Target, DNA polymerase III subunit theta: MKLMSHNLAARSREERDRINVDLAASGVAYKERMKQPVIPHEVEMQQPEAMRDYFRERLQHYRNVALQYPRGTDPAYQKEEGK

Starting minibinder, 94 residues: SLREKLEKAARALRDFLINLKELSDSEVEAFFEEFEEEIEGFPERPRFLLFLALAIAKEVYERAEDYSKEDLREIGEMVFSHPSKEIEAFFASQ

The two are predicted to dock like this:
Amino acid sequence: MKLMSHNLAARSREERDRINVDLAASGVAYKERMKQPVIPHEVEMQQPEAMRDYFRERLQHYRNVALQYPRGTDPAYQKEEGK
Amino acid sequence: SLREKLEKAARALRDFLINLKELSDSEVEAFFEEFEEEIEGFPERPRFLLFLALAIAKEVYERAEDYSKEDLREIGEMVFSHPSKEIEAFFASQ
């Protein structure tokens, strides 16, 4: 039952962990921007310990994206956004 | 309808990621530009969701050599599933 795919599966799991961290971090930034309940530290604690620094970096990244994100694309604000 | 457009955009991201290794750099850049233009007309909440999903897709593209085709299939499904659930929540909250 031992196949060379074990090495690929281990790498695939590592890459999935990275993307899961990005999704978790972007989800926190999303909820913060939309004023939905979220506790960023609790989400960080759910990440693999080896990936906590990566999570914090990505969270800061997506928070910055959220700060620079224009608010004027909502139909309610489509033309008069700018305040 | 807006729901159909949002779901189509989420599927387009998934399909883009699944086929990423078959695309030239110019095709990738065209996709990013077209996707950003497509979502400009969406309400803020789903637009921001899709913009974040696109940002993740851009990160995947920058590191495409790190991913196998199988990885990209899984990533595409993850990127599709996450915004789809939030899109459903958006319509439920209207």

The site is a largely helical face of the target, met mainly by the binder's third and fourth helices. At one end, binder F48 sits among target Y30, R33, M34, A66 and Y69. In the middle, binder I56, I75 and M78 cover target I19 and L23. At the other end lies a polar patch formed by target R11, S12, E15 and R16.

The structures, and every verdict on whether binding rises, falls or holds, are computed rather than measured. Each variant is built from the best design so far and compared with it, and only improvements are carried forward.

## Variant 1: positions 63 and 75

The mutant R63H/I75Y is predicted to be affinity-reducing. Binder R63 sat near the like-charged target R18, and binder I75 against target I19. Tyrosine may fit poorly there, but the variant has no reliable pose to show it.

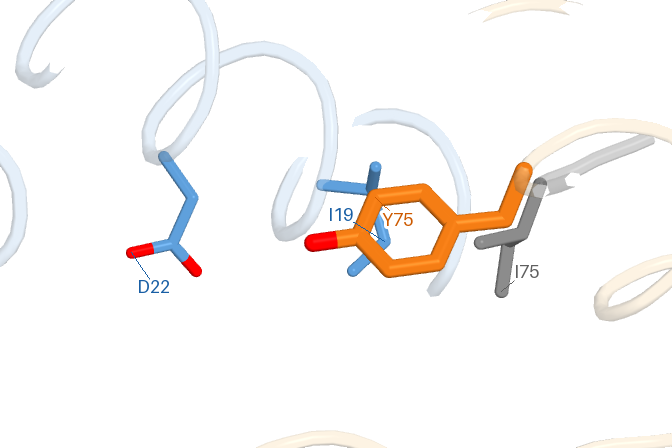
I75Y overlaid on the earlier design's pose, with the old side chain gray, the new one orange, and target I19 and D22 blue. In every panel, a dashed line is a polar contact in that particular model; the description keeps to bonds found in a majority of the models.

## Variant 2: positions 45 and 59

In silico, R45M with E59Y should lower affinity for the target. Methionine cannot replace arginine's hydrogen bond to target Y30, nor tyrosine the glutamate's salt bridge to target R58. Either loss could matter, though the new pose is uncertain.

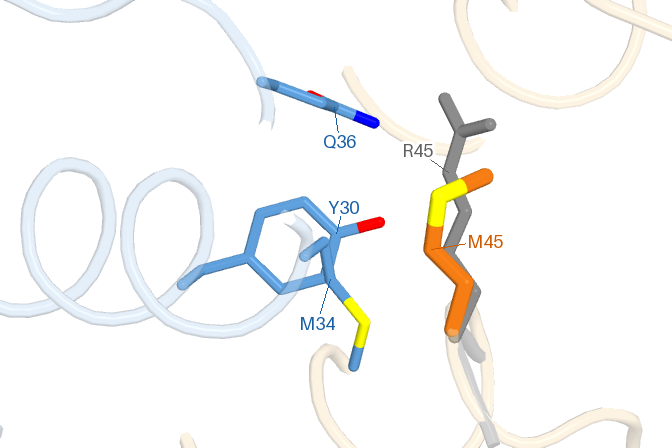
R45M beside target Y30, M34 and Q36.

## Variant 3: positions 45 and 66

The predicted affinity for R45E with D66L is improved. On helix 3, binder E45 keeps the contacts with target Y30 and M34 and adds a hydrogen bond to target Q36. Binder L66 trades a salt bridge with target R11 for packing against target E15, and its backbone hydrogen bond moves from target R11 to S12. Either mutation could be responsible, and both are kept.

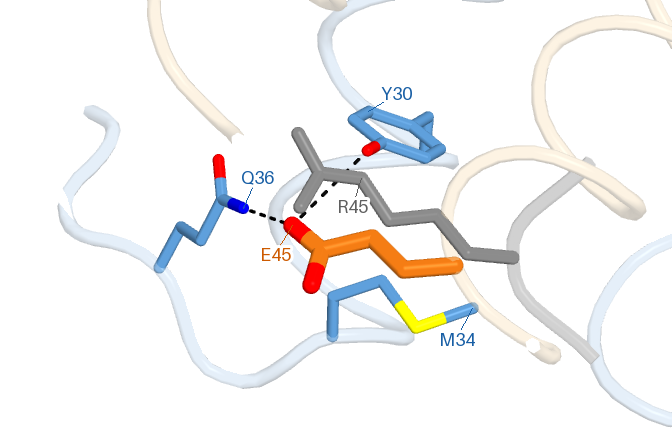
R45E beside target Y30, M34 and Q36.

## Variant 4: positions 40 and 71

The mutant E40W/D71N is computed to be strongly affinity-reducing. Binder W40 gains a contact with target P70. Binder N71 still hydrogen-bonds to target S12 but, being neutral, loses aspartate's salt bridge to target R16, a plausible cost.

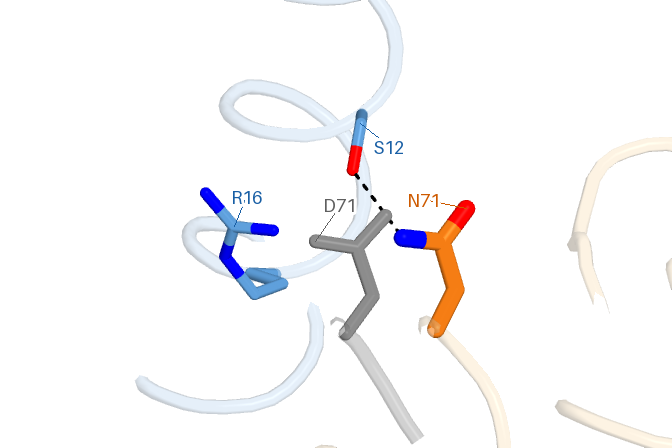
D71N with target S12 and R16.

## Variant 5: positions 51 and 78

In silico, F51R with M78S should lower affinity sharply. Binder R51 still lies against target Y69, but binder R47 loses its hydrogen bond to that ring. On helix 4, the short serine gives up methionine's packing against target I19 and N20, probably leaving nonpolar surface uncovered.

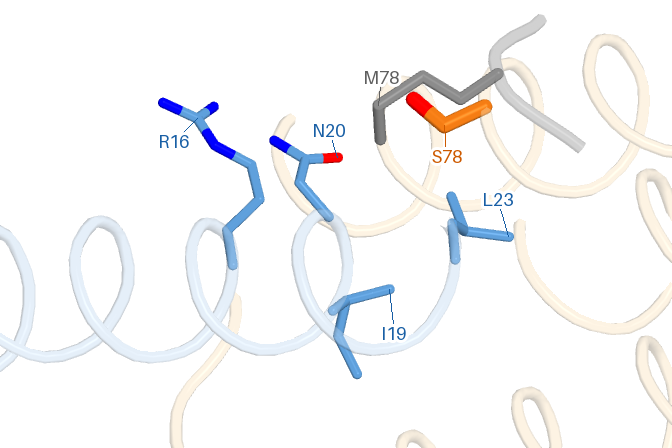
M78S with target R16, I19, N20 and L23.

## Variant 6: positions 45 and 51

Expected affinity for E45F with F51Y is severely compromised. Phenylalanine cannot make glutamate's hydrogen bonds to target Y30 and Q36. With no dependable pose, the effect of tyrosine near target Y69 is unknown.

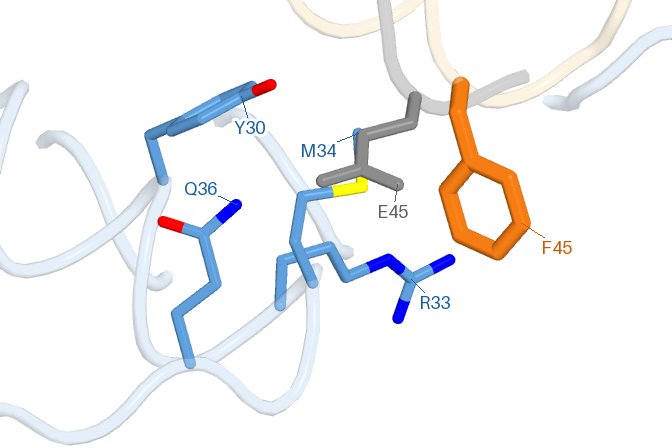
E45F with target Y30, R33, M34 and Q36.

## Variant 7: position 48

The mutant F48W is classed computationally as affinity-reducing. Tryptophan keeps all of phenylalanine's partners and adds target V65, yet binder M78 loses contact with target N20. The larger ring may nudge the binder out of position.

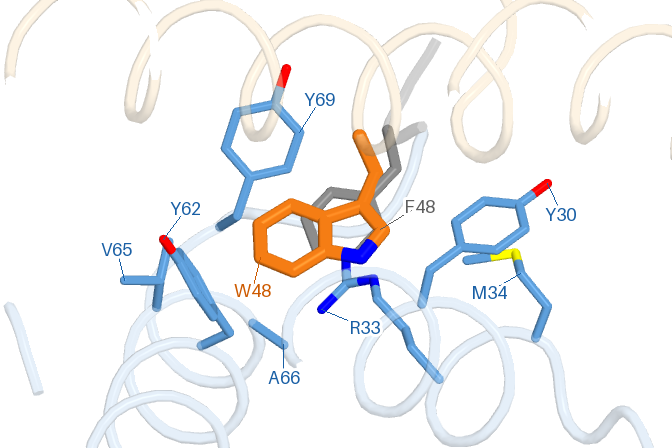
F48W among target Y30, R33, M34, V65, A66 and Y69.

## Variant 8: position 56

In silico, I56K should weaken binding. Lysine forms a salt bridge with target D22, and binder Y67 gains a hydrogen bond to target E15, but isoleucine's packing against target I19 and L23 disappears. Nonpolar contact seems worth more than a charge pair at this central spot.

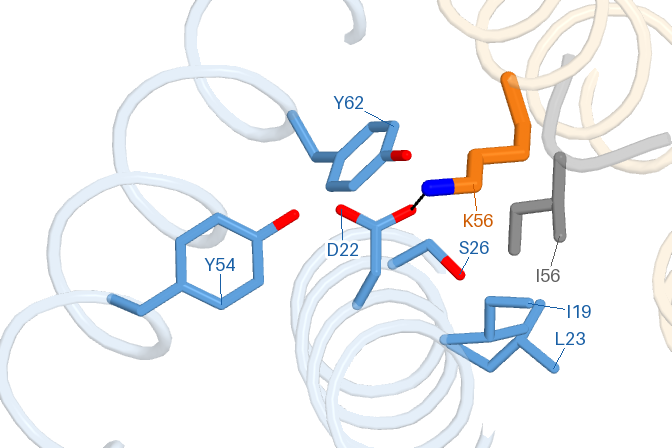
I56K with target I19, D22 and L23.

## Variant 9: positions 45 and 51

Modelled affinity for E45R with F51Y is compromised. The restored arginine touches only target M34, without glutamate's hydrogen bonds to target Y30 and Q36. That loss may outweigh the contact binder Y51 adds with target V65.

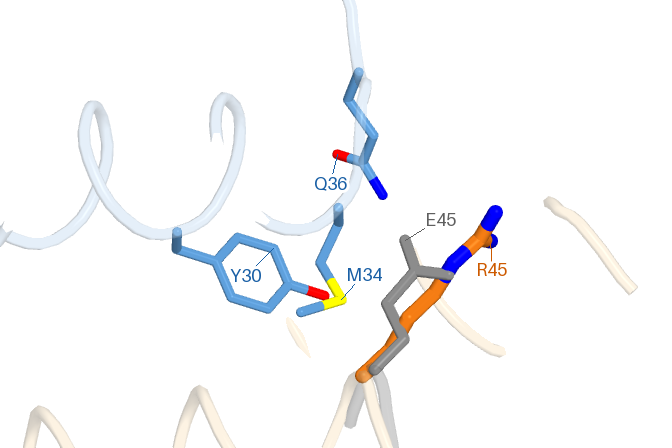
E45R beside target Y30, M34 and Q36.

## Variant 10: positions 49 and 79

The mutant L49Y/V79L is predicted to be strongly affinity-reducing. Tyrosine meets target Y30 as leucine did, while binder L79 only grazes target L23, where valine rested. Added bulk may spoil the fit, but the contacts hardly explain so large a drop.

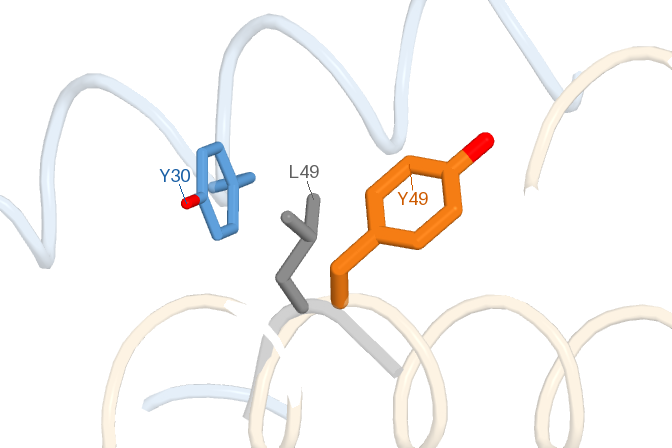
L49Y against target Y30.

## Variant 11: positions 45 and 48

In silico, E45Q with F48L should raise affinity for the target. Glutamine keeps its contacts with target M34 and Q36, though not Y30 in this model. Leucine reaches the same residues as phenylalanine, and binder L52 shifts from target S26 to V65. A smaller side chain may let helix 3 settle better, but the two effects cannot be separated. Both mutations are kept.

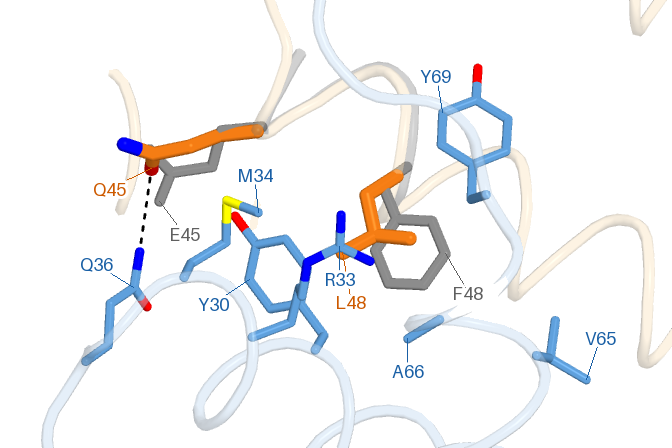
F48L and E45Q among target Y30, R33, M34, Q36 and Y69.

## Variant 12: positions 44 and 48

Predicted affinity for E44S with L48M is badly compromised. Serine abandons target M34 and a salt bridge with target R71 for contacts with target Y77 and E80. Methionine keeps leucine's partners, while binder R47 loses its hydrogen bond to target Y69. The lost glutamate contacts or methionine's flexibility could contribute.

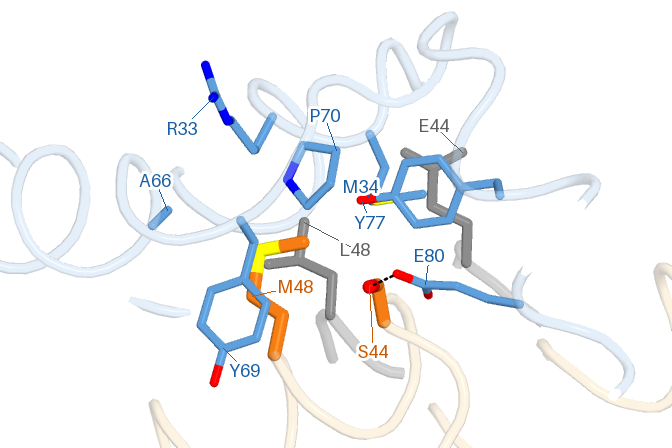
L48M and E44S with target M34, Y69, Y77 and E80.

## Variant 13: position 47

The mutant R47G is computed to be affinity-enhancing. Glycine gives up arginine's hydrogen bond and most of its contact with target Y69. However, binder E40 and F42 gain backbone hydrogen bonds with target R71, against which binder E44 now packs instead of forming a salt bridge. Removing a long, positive side chain may let this target loop approach. R47G is carried forward.

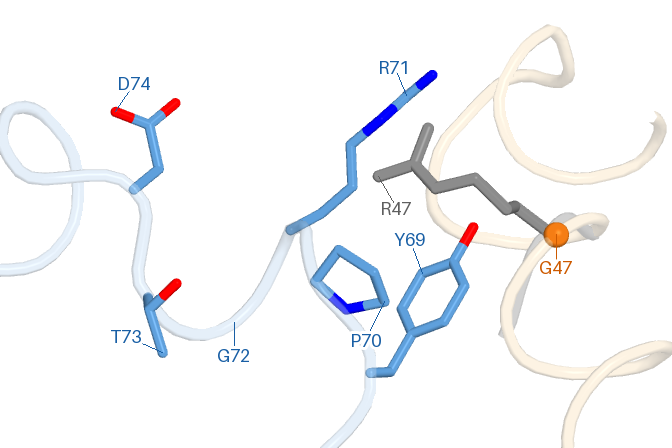
R47G beside target residues Y69 to D74.

## Variant 14: positions 39 and 56

In silico, I39V with I56R should lower affinity. Binder V39, on helix 2, gains a backbone hydrogen bond to target Y69, but arginine loses most of isoleucine's packing against target D22, L23 and Y62. As with I56K, a long, charged side chain seems ill suited here.

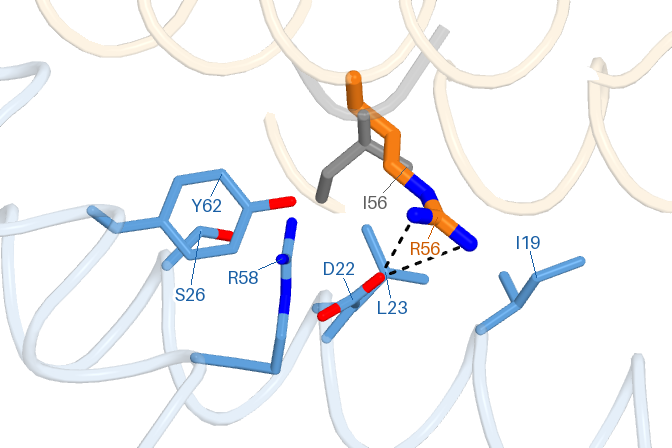
I56R with target D22, L23 and Y62.

## Variant 15: positions 47 and 75

Expected affinity for G47L with I75M is heavily compromised. Binder L47 leans on target Y69 while binder L48 loses it, and binder E44 parts from target R71, suggesting that a side chain at 47 gets in the way. Methionine, which keeps target I19 and adds R16, may also contribute.

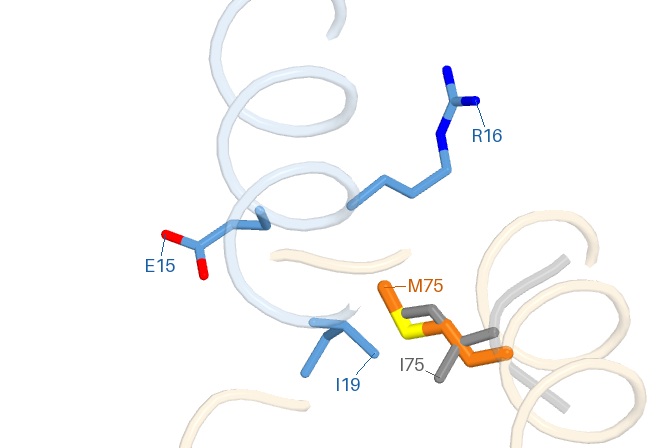
I75M with target E15, R16 and I19.

## Variant 16: positions 45 and 75

The mutant Q45F/I75M is predicted to be strongly affinity-reducing. In the best design so far, binder Q45 hydrogen-bonds to target Y30. Phenylalanine retains only target M34, and binder F42 loses its bond to target R71. Methionine again reaches target R16 and I19, but is never tested alone.

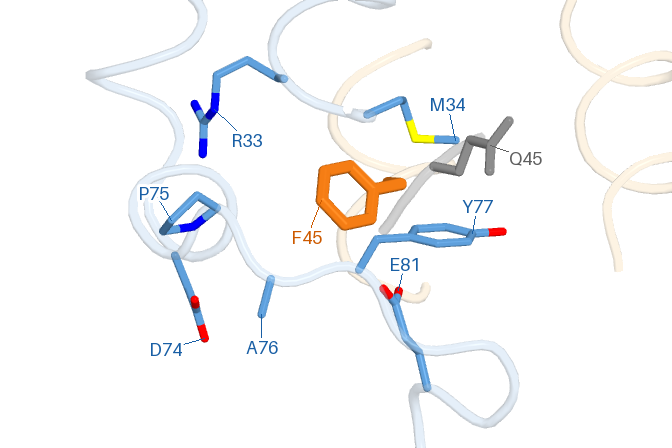
Q45F with target R33, M34 and Y77.

## Variant 17: position 67

In silico, Y67I should strengthen binding. This loop residue still rests on target E15, while binder F51, V60 and L66 gain packing against target Q68, I19 and R11, respectively. The target R71 contacts that came with R47G vanish, so they appear dispensable. The more compact isoleucine may let the binder reseat, and it is kept.

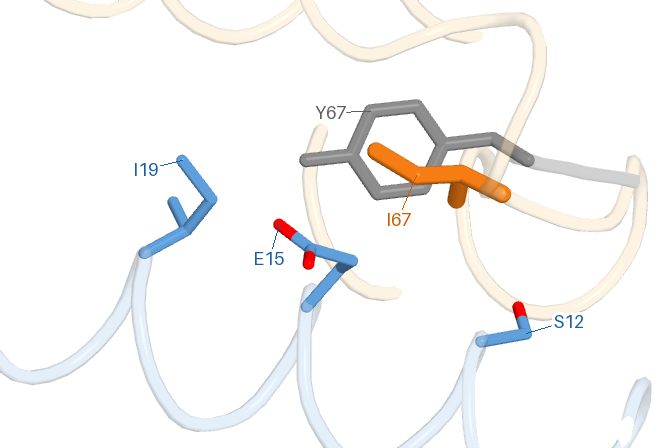
Y67I with target S12, E15 and I19.

## Variant 18: positions 66 and 74

Predicted affinity for L66Y with E74S is essentially unaltered. Tyrosine keeps target R11 and exchanges packing against target E15 for a backbone hydrogen bond with target S12. Serine loses the salt bridge to target R16, and binder F51 leaves target Q68. Gains and losses may cancel, and neither mutation is kept.

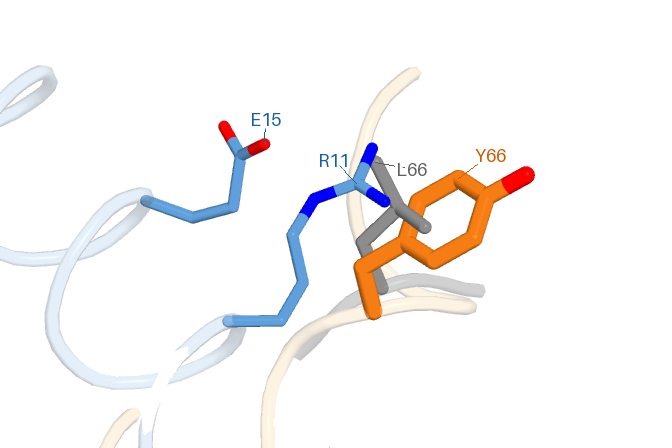
L66Y with target R11 and E15.

## The resulting design

The overall best is variant 17, which carries R45Q, R47G, F48L, D66L and Y67I. It is predicted to bind far better than the start, with a confidently modelled interface.

Its sequence: SLREKLEKAARALRDFLINLKELSDSEVEAFFEEFEEEIEGFPEQPGLLLFLALAIAKEVYERAELISKEDLREIGEMVFSHPSKEIEAFFASQ

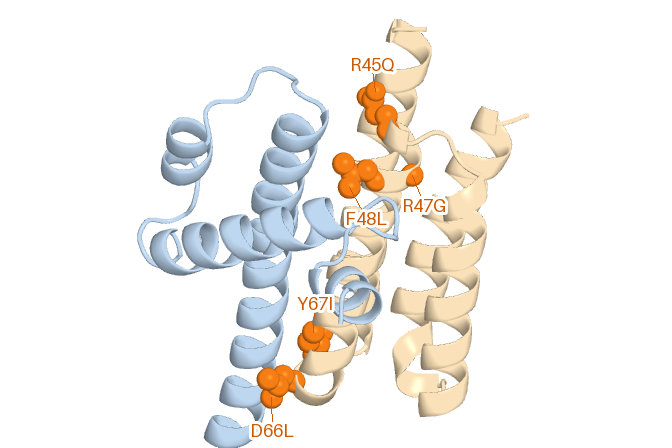
The final complex, with the target pale blue, the binder pale orange and side chains that differ from the start as orange spheres.

## What this target wants

The predictions favor a nonpolar core on binder helices 3 and 4. Binder L48, L49, F51 and L52 cover the patch around target Y30 and Y69, while binder I56, V60, I75, M78 and V79 cover target I19, N20 and L23. Around that core, they favor a hydrogen-bonding glutamine or glutamate at binder position 45, glycine at 47, aliphatic side chains at 66 and 67, and aspartate at 71 facing target R16.

They disfavor tryptophan at binder position 48, positive charge at 56, nonpolar residues at 45, and larger replacements at 49, 75 and 79. The lessons from F48W, I56K, R47G and Y67I rest on single mutations, while the rest are inferred from pairs and are less certain.